# Reading a β-Strand Surface: Substitutions in a Minibinder against a Clostridium Phosphatidylinositol Kinase

The target is a phosphatidylinositol kinase from Clostridium; the chain used here may be a single domain of it.

Target sequence: MSNFDFKNLKGANLKITKSEQTEEQHTHGGSYDGDLKDGKKNGFGIFTYSNGTRYIGYWKDNKFHGEGTLAYTNGELYQGSWVEDEMNGYGIYSWPDGERYVGEWKDGSKTGNGIYIWDNGDQFMGFWKEDNREGDGIMIYSDGEKIIGTWENDEFVKKLF

The site lies mostly on neighbouring β-strands. Isoleucines such as I92, I115 and I140 give it a greasy character, interrupted by polar or charged residues including E67, Q79, R100 and K146. Y90 adds an aromatic ring, and F161 sits in a loop at one edge.

The binder is a 64-residue minibinder. Its long helix 1 crosses the strands, a loop leads into the short helix 2, and a C-terminal loop closes the chain.

Starting binder sequence: MSRRDDDDDDEKREFIERLKRNLREVLDEAGEQRDTFRKRQREYGLGFDDDNYEAILNIDLDSL

The two are predicted to dock like this:
């Protein structure tokens, strides 16, 4: 039996990239086409959930691991690295309205260096911690204005220049 | 103008170069992932295009 259930996503509106792994991800119906080892998903495989959500990528002992793509039915998409079912390493998270984050991830959260692009063209480039802008960065507004400074818990704290 | 403005320009330039270096690593990784992603899409007919990668990889850090 090669099938694994996987749960539906959590919508990331408000540009929250912390998608919760829910118990539904492991109990939801679906089909698996891929490599197995000792009856567990290991290696490359495609899992299609009954709701249409798909994971295409690598697995380790029934968990997302390595390079993979998770495509939600609402148009959200994560393309990047995974560790133990969590976004971890480098990856791009995309929303259907055109917003994107590209950068580092740790345990499902935006972390380290990253670039966030809003659908109006505004951009933030800089440091992240637990999904919040944190530390040095630059805001680039769609009208061309740039603000170089520091952020703490997603709040602008100080202009540097 | 003042000497203070010249010093700030130097510090600003150094800050931006550091930021560009860190972000270049991010973009290089995205490019490698796109190459893997394109191969997989082709092999499995996934129906995604790579517009998300193209939008990201077109960011021009040298314009900062």
């Amino acid at each position: 039996m090669s099938n694994f259930d996987f749960k539906n996503l959590k919508g990331a509106n408000l540009k929250i990239t912390k998608s919760e792994q829910t118990e539904e991800q492991h109990t939801h119906g679906g089909s698996y086409d891929g490599d197995l080892k000792d009856g567990k998903k290991n290696g490359f495989g495609i899992f299609t959930y009954s709701n249409g959500t798909r994971y295409i990528g690598y697995w380790k002992d029934n968990k997302f691991h390595g390079e993979g793509t998770l495509a939600y039915t609402n148009g959200e998409l994560y393309q990047g690295s995974w560790v133990e079912d969590e976004m971890n390493g480098y990856g791009i998270y995309s929303w259907p309205d055109g917003e994107r984050y590209v950068g580092e991830w740790k345990d499902g959260s935006k972390t380290g260096n990253g670039i966030y692009i809003w659908d109006n063209g505004d951009q933030f480039m800089g440091f992240w911690k637990e999904d919040n802008r944190e530390g040095d960065g630059i805001m680039i507004y769609s009208d061309g204005e740039k603000i170089i400074g520091t952020w703490e818990n997603d709040e602008f704290v100080k202009k540097l220049f | 103008m003042s000497r203070r403005d010249d010093d700030d320009d130097d510090e600003k330039r150094e800050f931006i170069e550091r930021l560009k270096r860190n972000l270049r690593e991010v973009l290089d990784e995205a490019g490698e992932q796109r190459d893997t992603f394109r191969k997989r899409q082709r092999e499995y007919g996934l129906g995604f295009d790579d517009d998300n990668y193209e939008a990201i990889l077109n960011i021009d850090l040298d314009s900062l």

In this design, L23 and L27 of helix 1 cover the target's I115, while Q33 hydrogen-bonds to the backbone of Y90. I56 of helix 2 rests on I92, R100 and V102. Each mutant below is compared with the reference, meaning the best design so far. No binding was measured: structures and effects alike are a prediction model's output.

## A30->V/F37->Y/I59->V

This mutant joins two helix 1 substitutions to one in the C-terminal loop, and its predicted affinity is essentially unchanged. The reference stays as it is. V30 makes firmer contact with the target's I92 and V102 than A30 did. Y37 trades T69 for Q79, and V59 has a looser hold on I115 than I59. The gain at 30 may offset the loss at 59, but the substitutions are not tested separately.

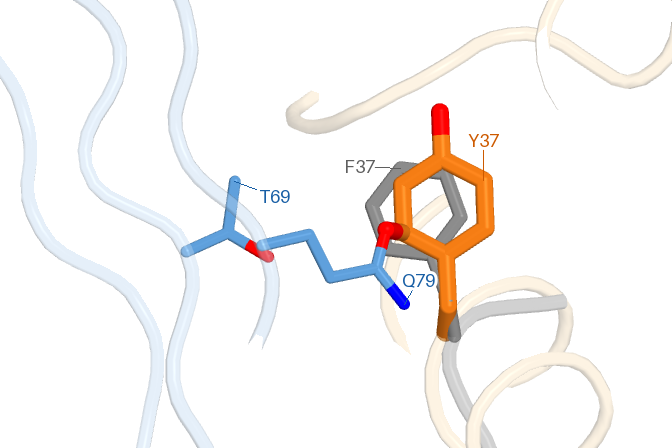
F37->Y near the target's T69 and Q79, with the old side chain in gray, the new one in orange and target residues in blue. Each close-up shows one of several predicted models, with close polar atoms joined by dashes; the text goes by what most predictions agree on, which may be fewer bonds.

## A55->F

Placing phenylalanine in helix 2 leaves predicted binding unchanged, so A55 remains in the reference. A55 touches only the target's R100; F55 also reaches V102 and I117. Elsewhere, Q33 loses its hydrogen bond to the Y90 backbone and Y53 loses Q79. The larger ring plausibly gains local contact at the expense of neighbouring ones.

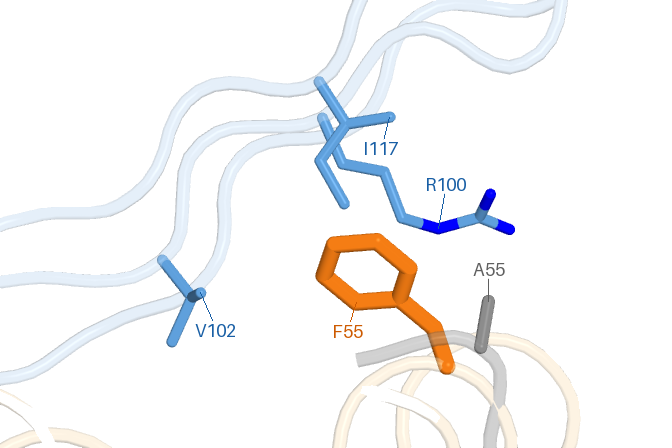
A55->F beside the target's R100, V102 and I117.

## E11->N

Near the start of helix 1, this substitution performs on a par with the reference in silico and is not carried forward. Both E11 and N11 lie against the target's F161. Since that contact survives the loss of a negative charge, the charge itself probably matters little here.

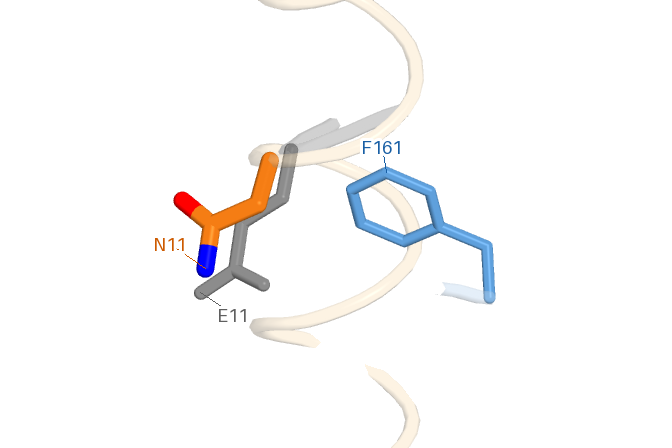
E11->N against the target's F161.

## K12->M

The neighbouring substitution also leaves predicted affinity about where it was, and K12 is retained. Lysine and methionine both contact the target's I148 and F161. Both have long side chains with a hydrophobic portion, which may be why one can stand in for the other.

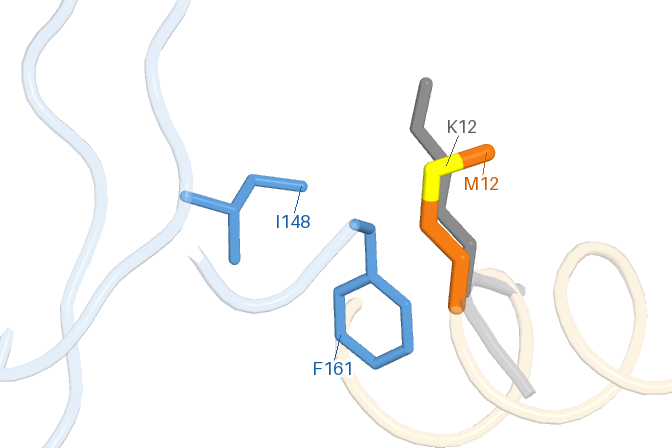
K12->M beside the target's I148 and F161.

## Q33->M

In the middle of helix 1, Q33->M outperforms the reference in silico, and M33 is carried forward. Q33 hydrogen-bonds to the backbone of the target's Y90 and lies against its ring. M33 gives up that bond and settles on G91 and I92, while Y53 gains a hydrogen bond to Q79. An uncharged, flexible, hydrophobic side chain likely suits this strand surface better than a polar amide.

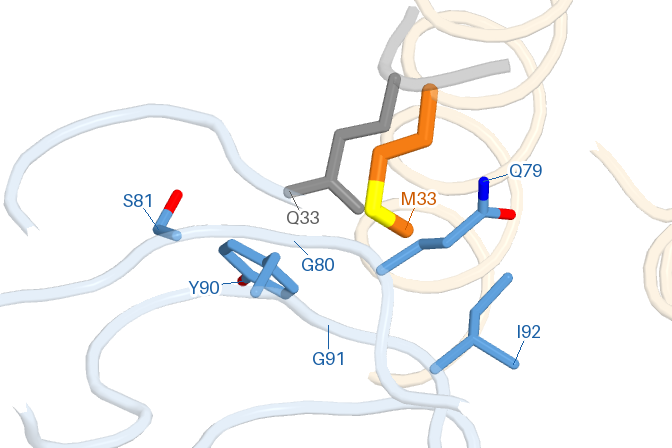
Q33->M over the target's strand residues Q79, G80, S81, Y90, G91 and I92.

## F37->S/R40->K/L46->E

This mutant changes two helix 1 positions and one in the following loop, and it is a poorer predicted binder. The reference is kept. F37 covers the target's G68, Q79 and G80, whereas S37 makes only fleeting contact with T69 and Q79. K40 keeps F44 but loses Y58. E46 forms a salt bridge with R54, yet gives up L46's contact with I56. Reduced hydrophobic cover may explain the drop, though the share of each substitution is unknown.

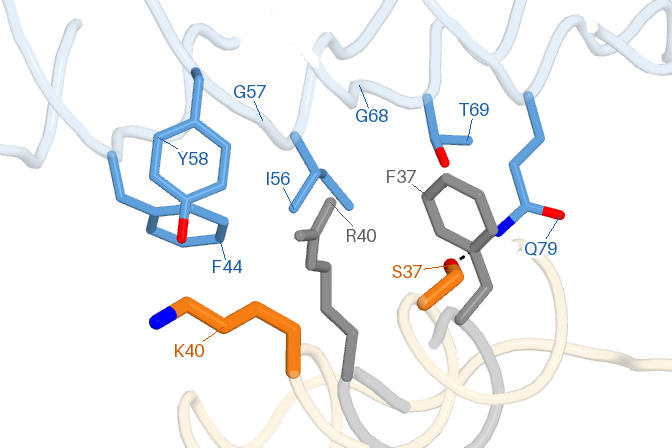
F37->S and R40->K near the target's F44, I56, G57, Y58, G68, T69 and Q79.

## T36->R/Q41->Y/I56->V

With two substitutions in helix 1 and one in helix 2, predicted binding barely moves, and none of the three is adopted. R36 forms a salt bridge with the target's E67, and Y41 contacts I56 and hydrogen-bonds to T69. In helix 2, the smaller V56 keeps V102 but loses I92 and R100. That loss may cancel the new contacts, an idea this combined mutant cannot prove.

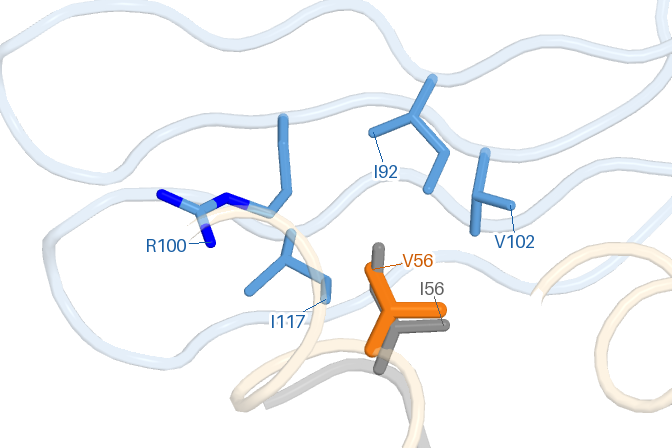
I56->V near the target's I92, R100, V102 and I117.

## M33->S

Serine at position 33 makes a poorer predicted binder, so M33 stays in the reference. M33 covers the target's G91 and I92; S33 instead hydrogen-bonds to E67. Y53 also loses its hydrogen bond to Q79. A small polar side chain probably cannot replace the hydrophobic contact that methionine supplies.

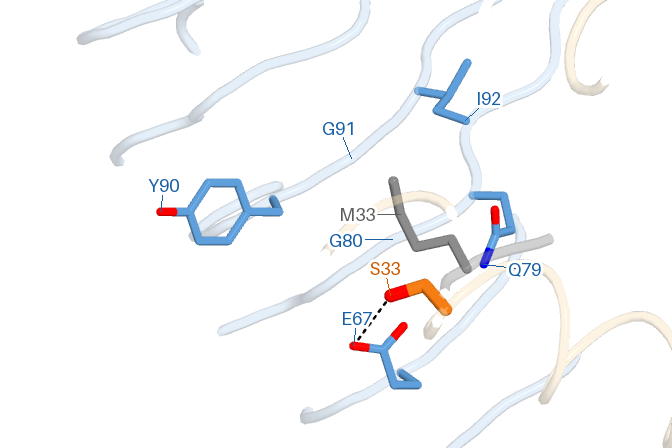
M33->S near the target's E67, Q79, G80, Y90, G91 and I92.

## D49->Q

In the loop before helix 2, this substitution gives no appreciable change in predicted affinity, and D49 is kept. D49 has no lasting contact with the target, while Q49 rests on L77. One added contact from a polar side chain to a leucine may simply be worth little.

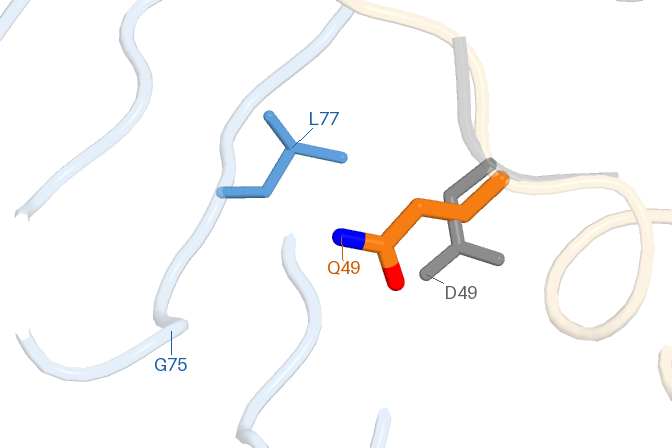
D49->Q near the target's G75 and L77.

## I59->W

Predicted affinity falls sharply when tryptophan replaces I59 in the C-terminal loop, and the reference keeps isoleucine. I59 sits on the target's I115. W59 leaves it for Q123, M125 and I140, and hydrogen-bonds to Q123. Meanwhile M33 loses G91 and I92, and Y53 loses its bond to Q79. The bulky ring system may be too large for this spot without disturbing contacts elsewhere.

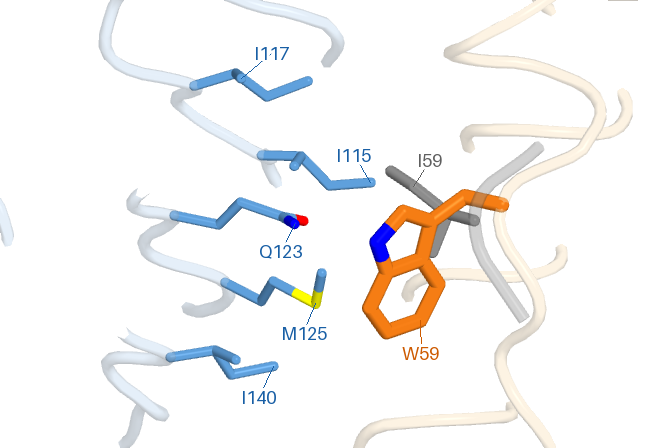
I59->W among the target's I115, I117, Q123, M125 and I140.

## I16->Y/L27->I/Y44->P

These three helix 1 substitutions together leave the prediction level with the reference, which does not change. Y16 holds the target's I148 more firmly than I16, and I27 keeps L27's contact with I115. P44 loses Y44's contact with F44. S63 and L64 also lose their contacts with K146 and I140. Gains and losses may balance, but the contacts do not show how.

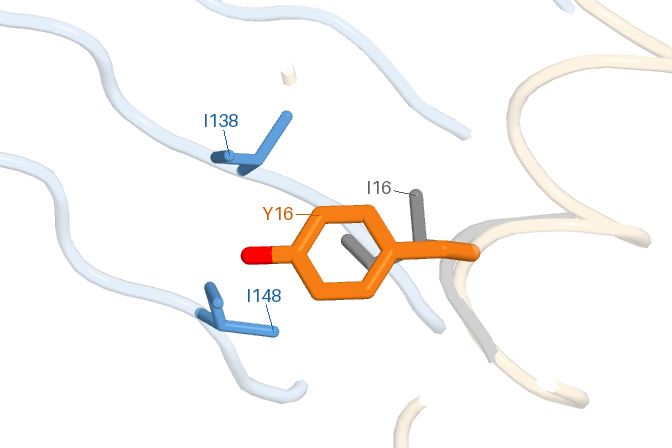
I16->Y near the target's I138 and I148.

## L64->W

At the binder's last residue, tryptophan lowers predicted affinity, and L64 is retained. L64 touches the target's I140; W64 adds M125 and I138. R18 even gains a salt bridge with D136, while S63 loses its backbone hydrogen bond to K146. That lost bond is a weak explanation, since the previous mutant loses it too without penalty. The contacts leave the result unexplained.

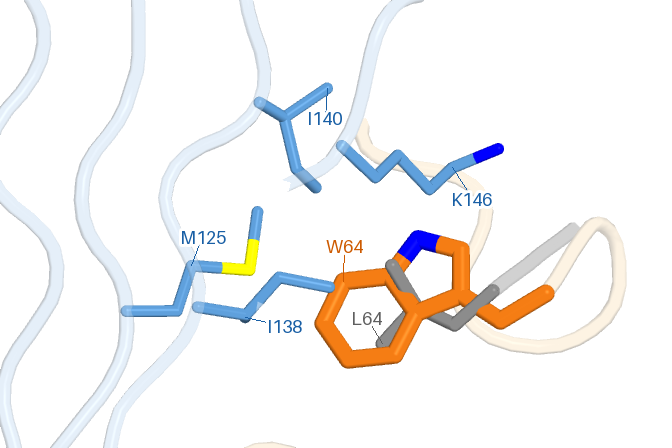
L64->W near the target's M125, I138, I140 and K146.

## E29->D

Although it preserves the negative charge, E29->D underperforms the reference in silico, and glutamate stays. Both side chains lie against the target's Y90. V26 and A30 even gain backbone hydrogen bonds to Y90, so the listed contacts do not account for the decline. Aspartate's shorter side chain is the obvious difference, but how it matters is unclear.

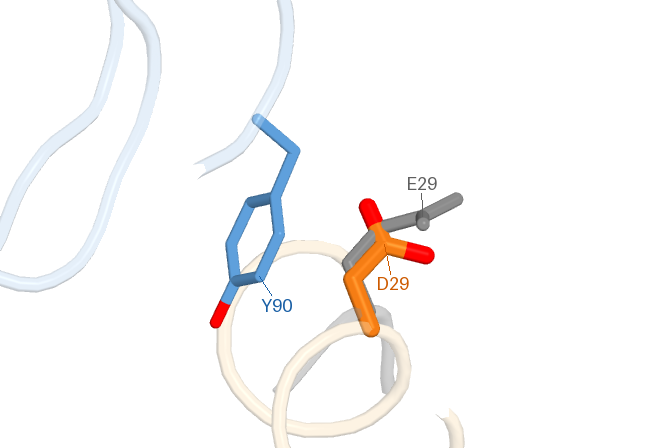
E29->D beside the target's Y90.

## T36->R/Q41->Y/Y44->R

Spread along the end of helix 1, these substitutions together improve predicted binding, and all three join M33 in the reference. R36 forms a salt bridge with the target's E67. Y41, replacing a residue without steady contact, reaches I56 and hydrogen-bonds to T69. R44 keeps Y44's contact with F44. Opposite charges at 36 and E67 offer a plausible benefit. However, the earlier mutant with R36 and Y41 showed no gain; it also carried V56 and lacked R44, so the decisive difference is not isolated.

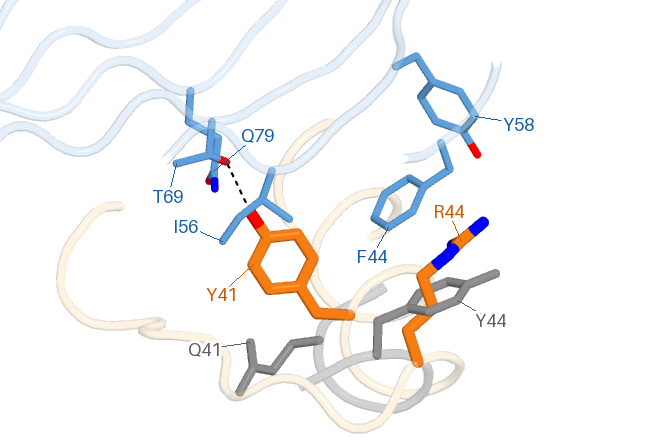
Q41->Y and Y44->R near the target's F44, I56, Y58, T69 and Q79.

## A55->F, revisited

Tried again in the updated reference, phenylalanine at 55 still leaves predicted affinity roughly constant, and A55 remains. A55 now has no steady target contact, while F55 meets I92, R100, V102 and I117. In exchange, I56 loses I92 and R100, and N52 loses its backbone hydrogen bond to R100. The large ring seems to take over contacts more than add to them.

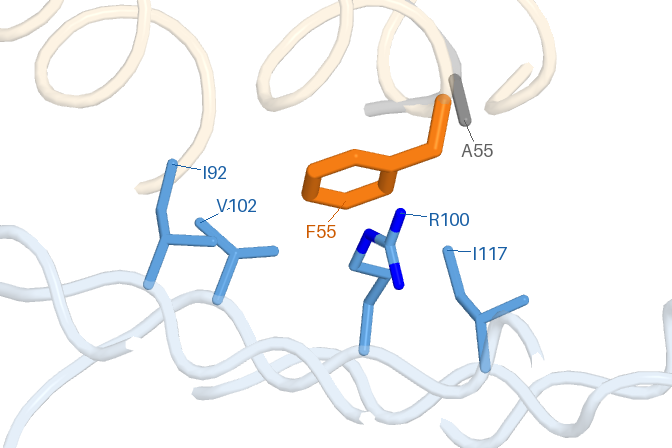
A55->F among the target's I92, R100, V102 and I117.

## E43->A

Near the end of helix 1, this substitution is neutral in silico, and E43 stays. Neither side chain has a steady contact with the target, which fits the absence of an effect.

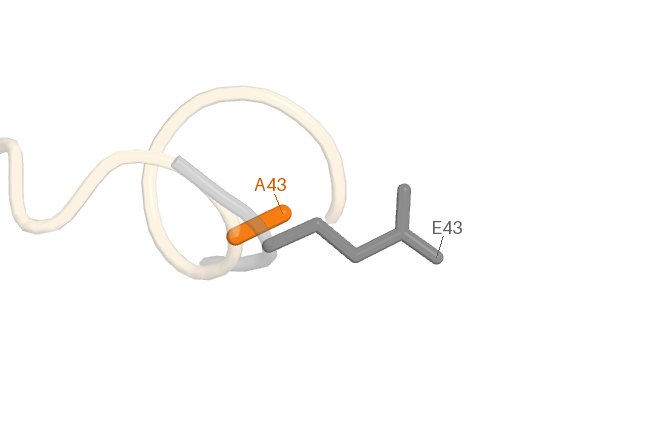
E43->A, with no target residue close enough to be drawn.

## F37->Y/A55->G/L64->R

Touching both helices and the C-terminal end, this mutant has reduced predicted affinity, and the reference stands. Y37 keeps the target's E67, G68 and Q79 and hydrogen-bonds to the backbone of G68 and G80. G55 makes only slight contact with I117. R64 loses L64's contact with I140, although its backbone bonds to K146, and I59 loses I115. Lost hydrophobic contact in the C-terminal loop may contribute, but no single substitution can be blamed.

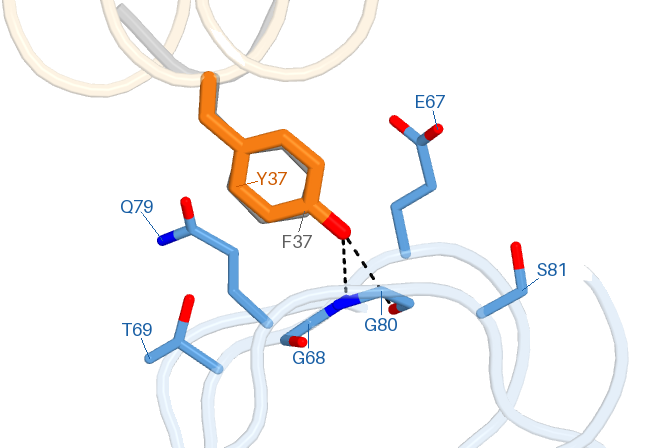
F37->Y near the target's E67, G68, T69, Q79, G80 and S81.

## The best predicted design

The best design carries Q33->M, T36->R, Q41->Y and Y44->R. It far outperforms the starting design in silico, and its interface is predicted with confidence.

Final binder sequence: MSRRDDDDDDEKREFIERLKRNLREVLDEAGEMRDRFRKRYRERGLGFDDDNYEAILNIDLDSL

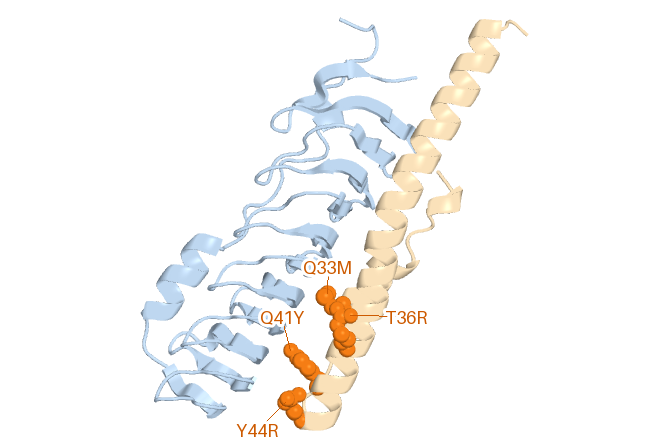
The whole final complex, with the target in pale blue, the binder in pale orange and the side chains that differ from the start as orange spheres.

## What this target wants from a binder

The predictions favor a hydrophobic core with polar contacts around it. Position 33 gives the clearest lesson: methionine over G91 and I92 is preferred to glutamine or serine. At 59, isoleucine on I115 is favored over tryptophan; valine appears only in a neutral combination. Leucine at 64 is favored over tryptophan, while arginine there comes only within a poorer mutant.

Toward the end of helix 1, arginine at 36 facing E67, tyrosine at 41 near I56 and T69, and arginine at 44 beside F44 are favored as a set, not as proven individual gains. Keeping F37, R40 and L46 is prudent, because changing all three together is unfavorable. At 29, glutamate is favored over aspartate, for reasons the contacts do not reveal.

Positions 11, 12, 43 and 49 tolerate the single substitutions tried, and 55 accepts phenylalanine without benefit. The main things to avoid are a small polar residue at 33 and tryptophan at 59 or 64: more contact at one position does not ensure better predicted binding.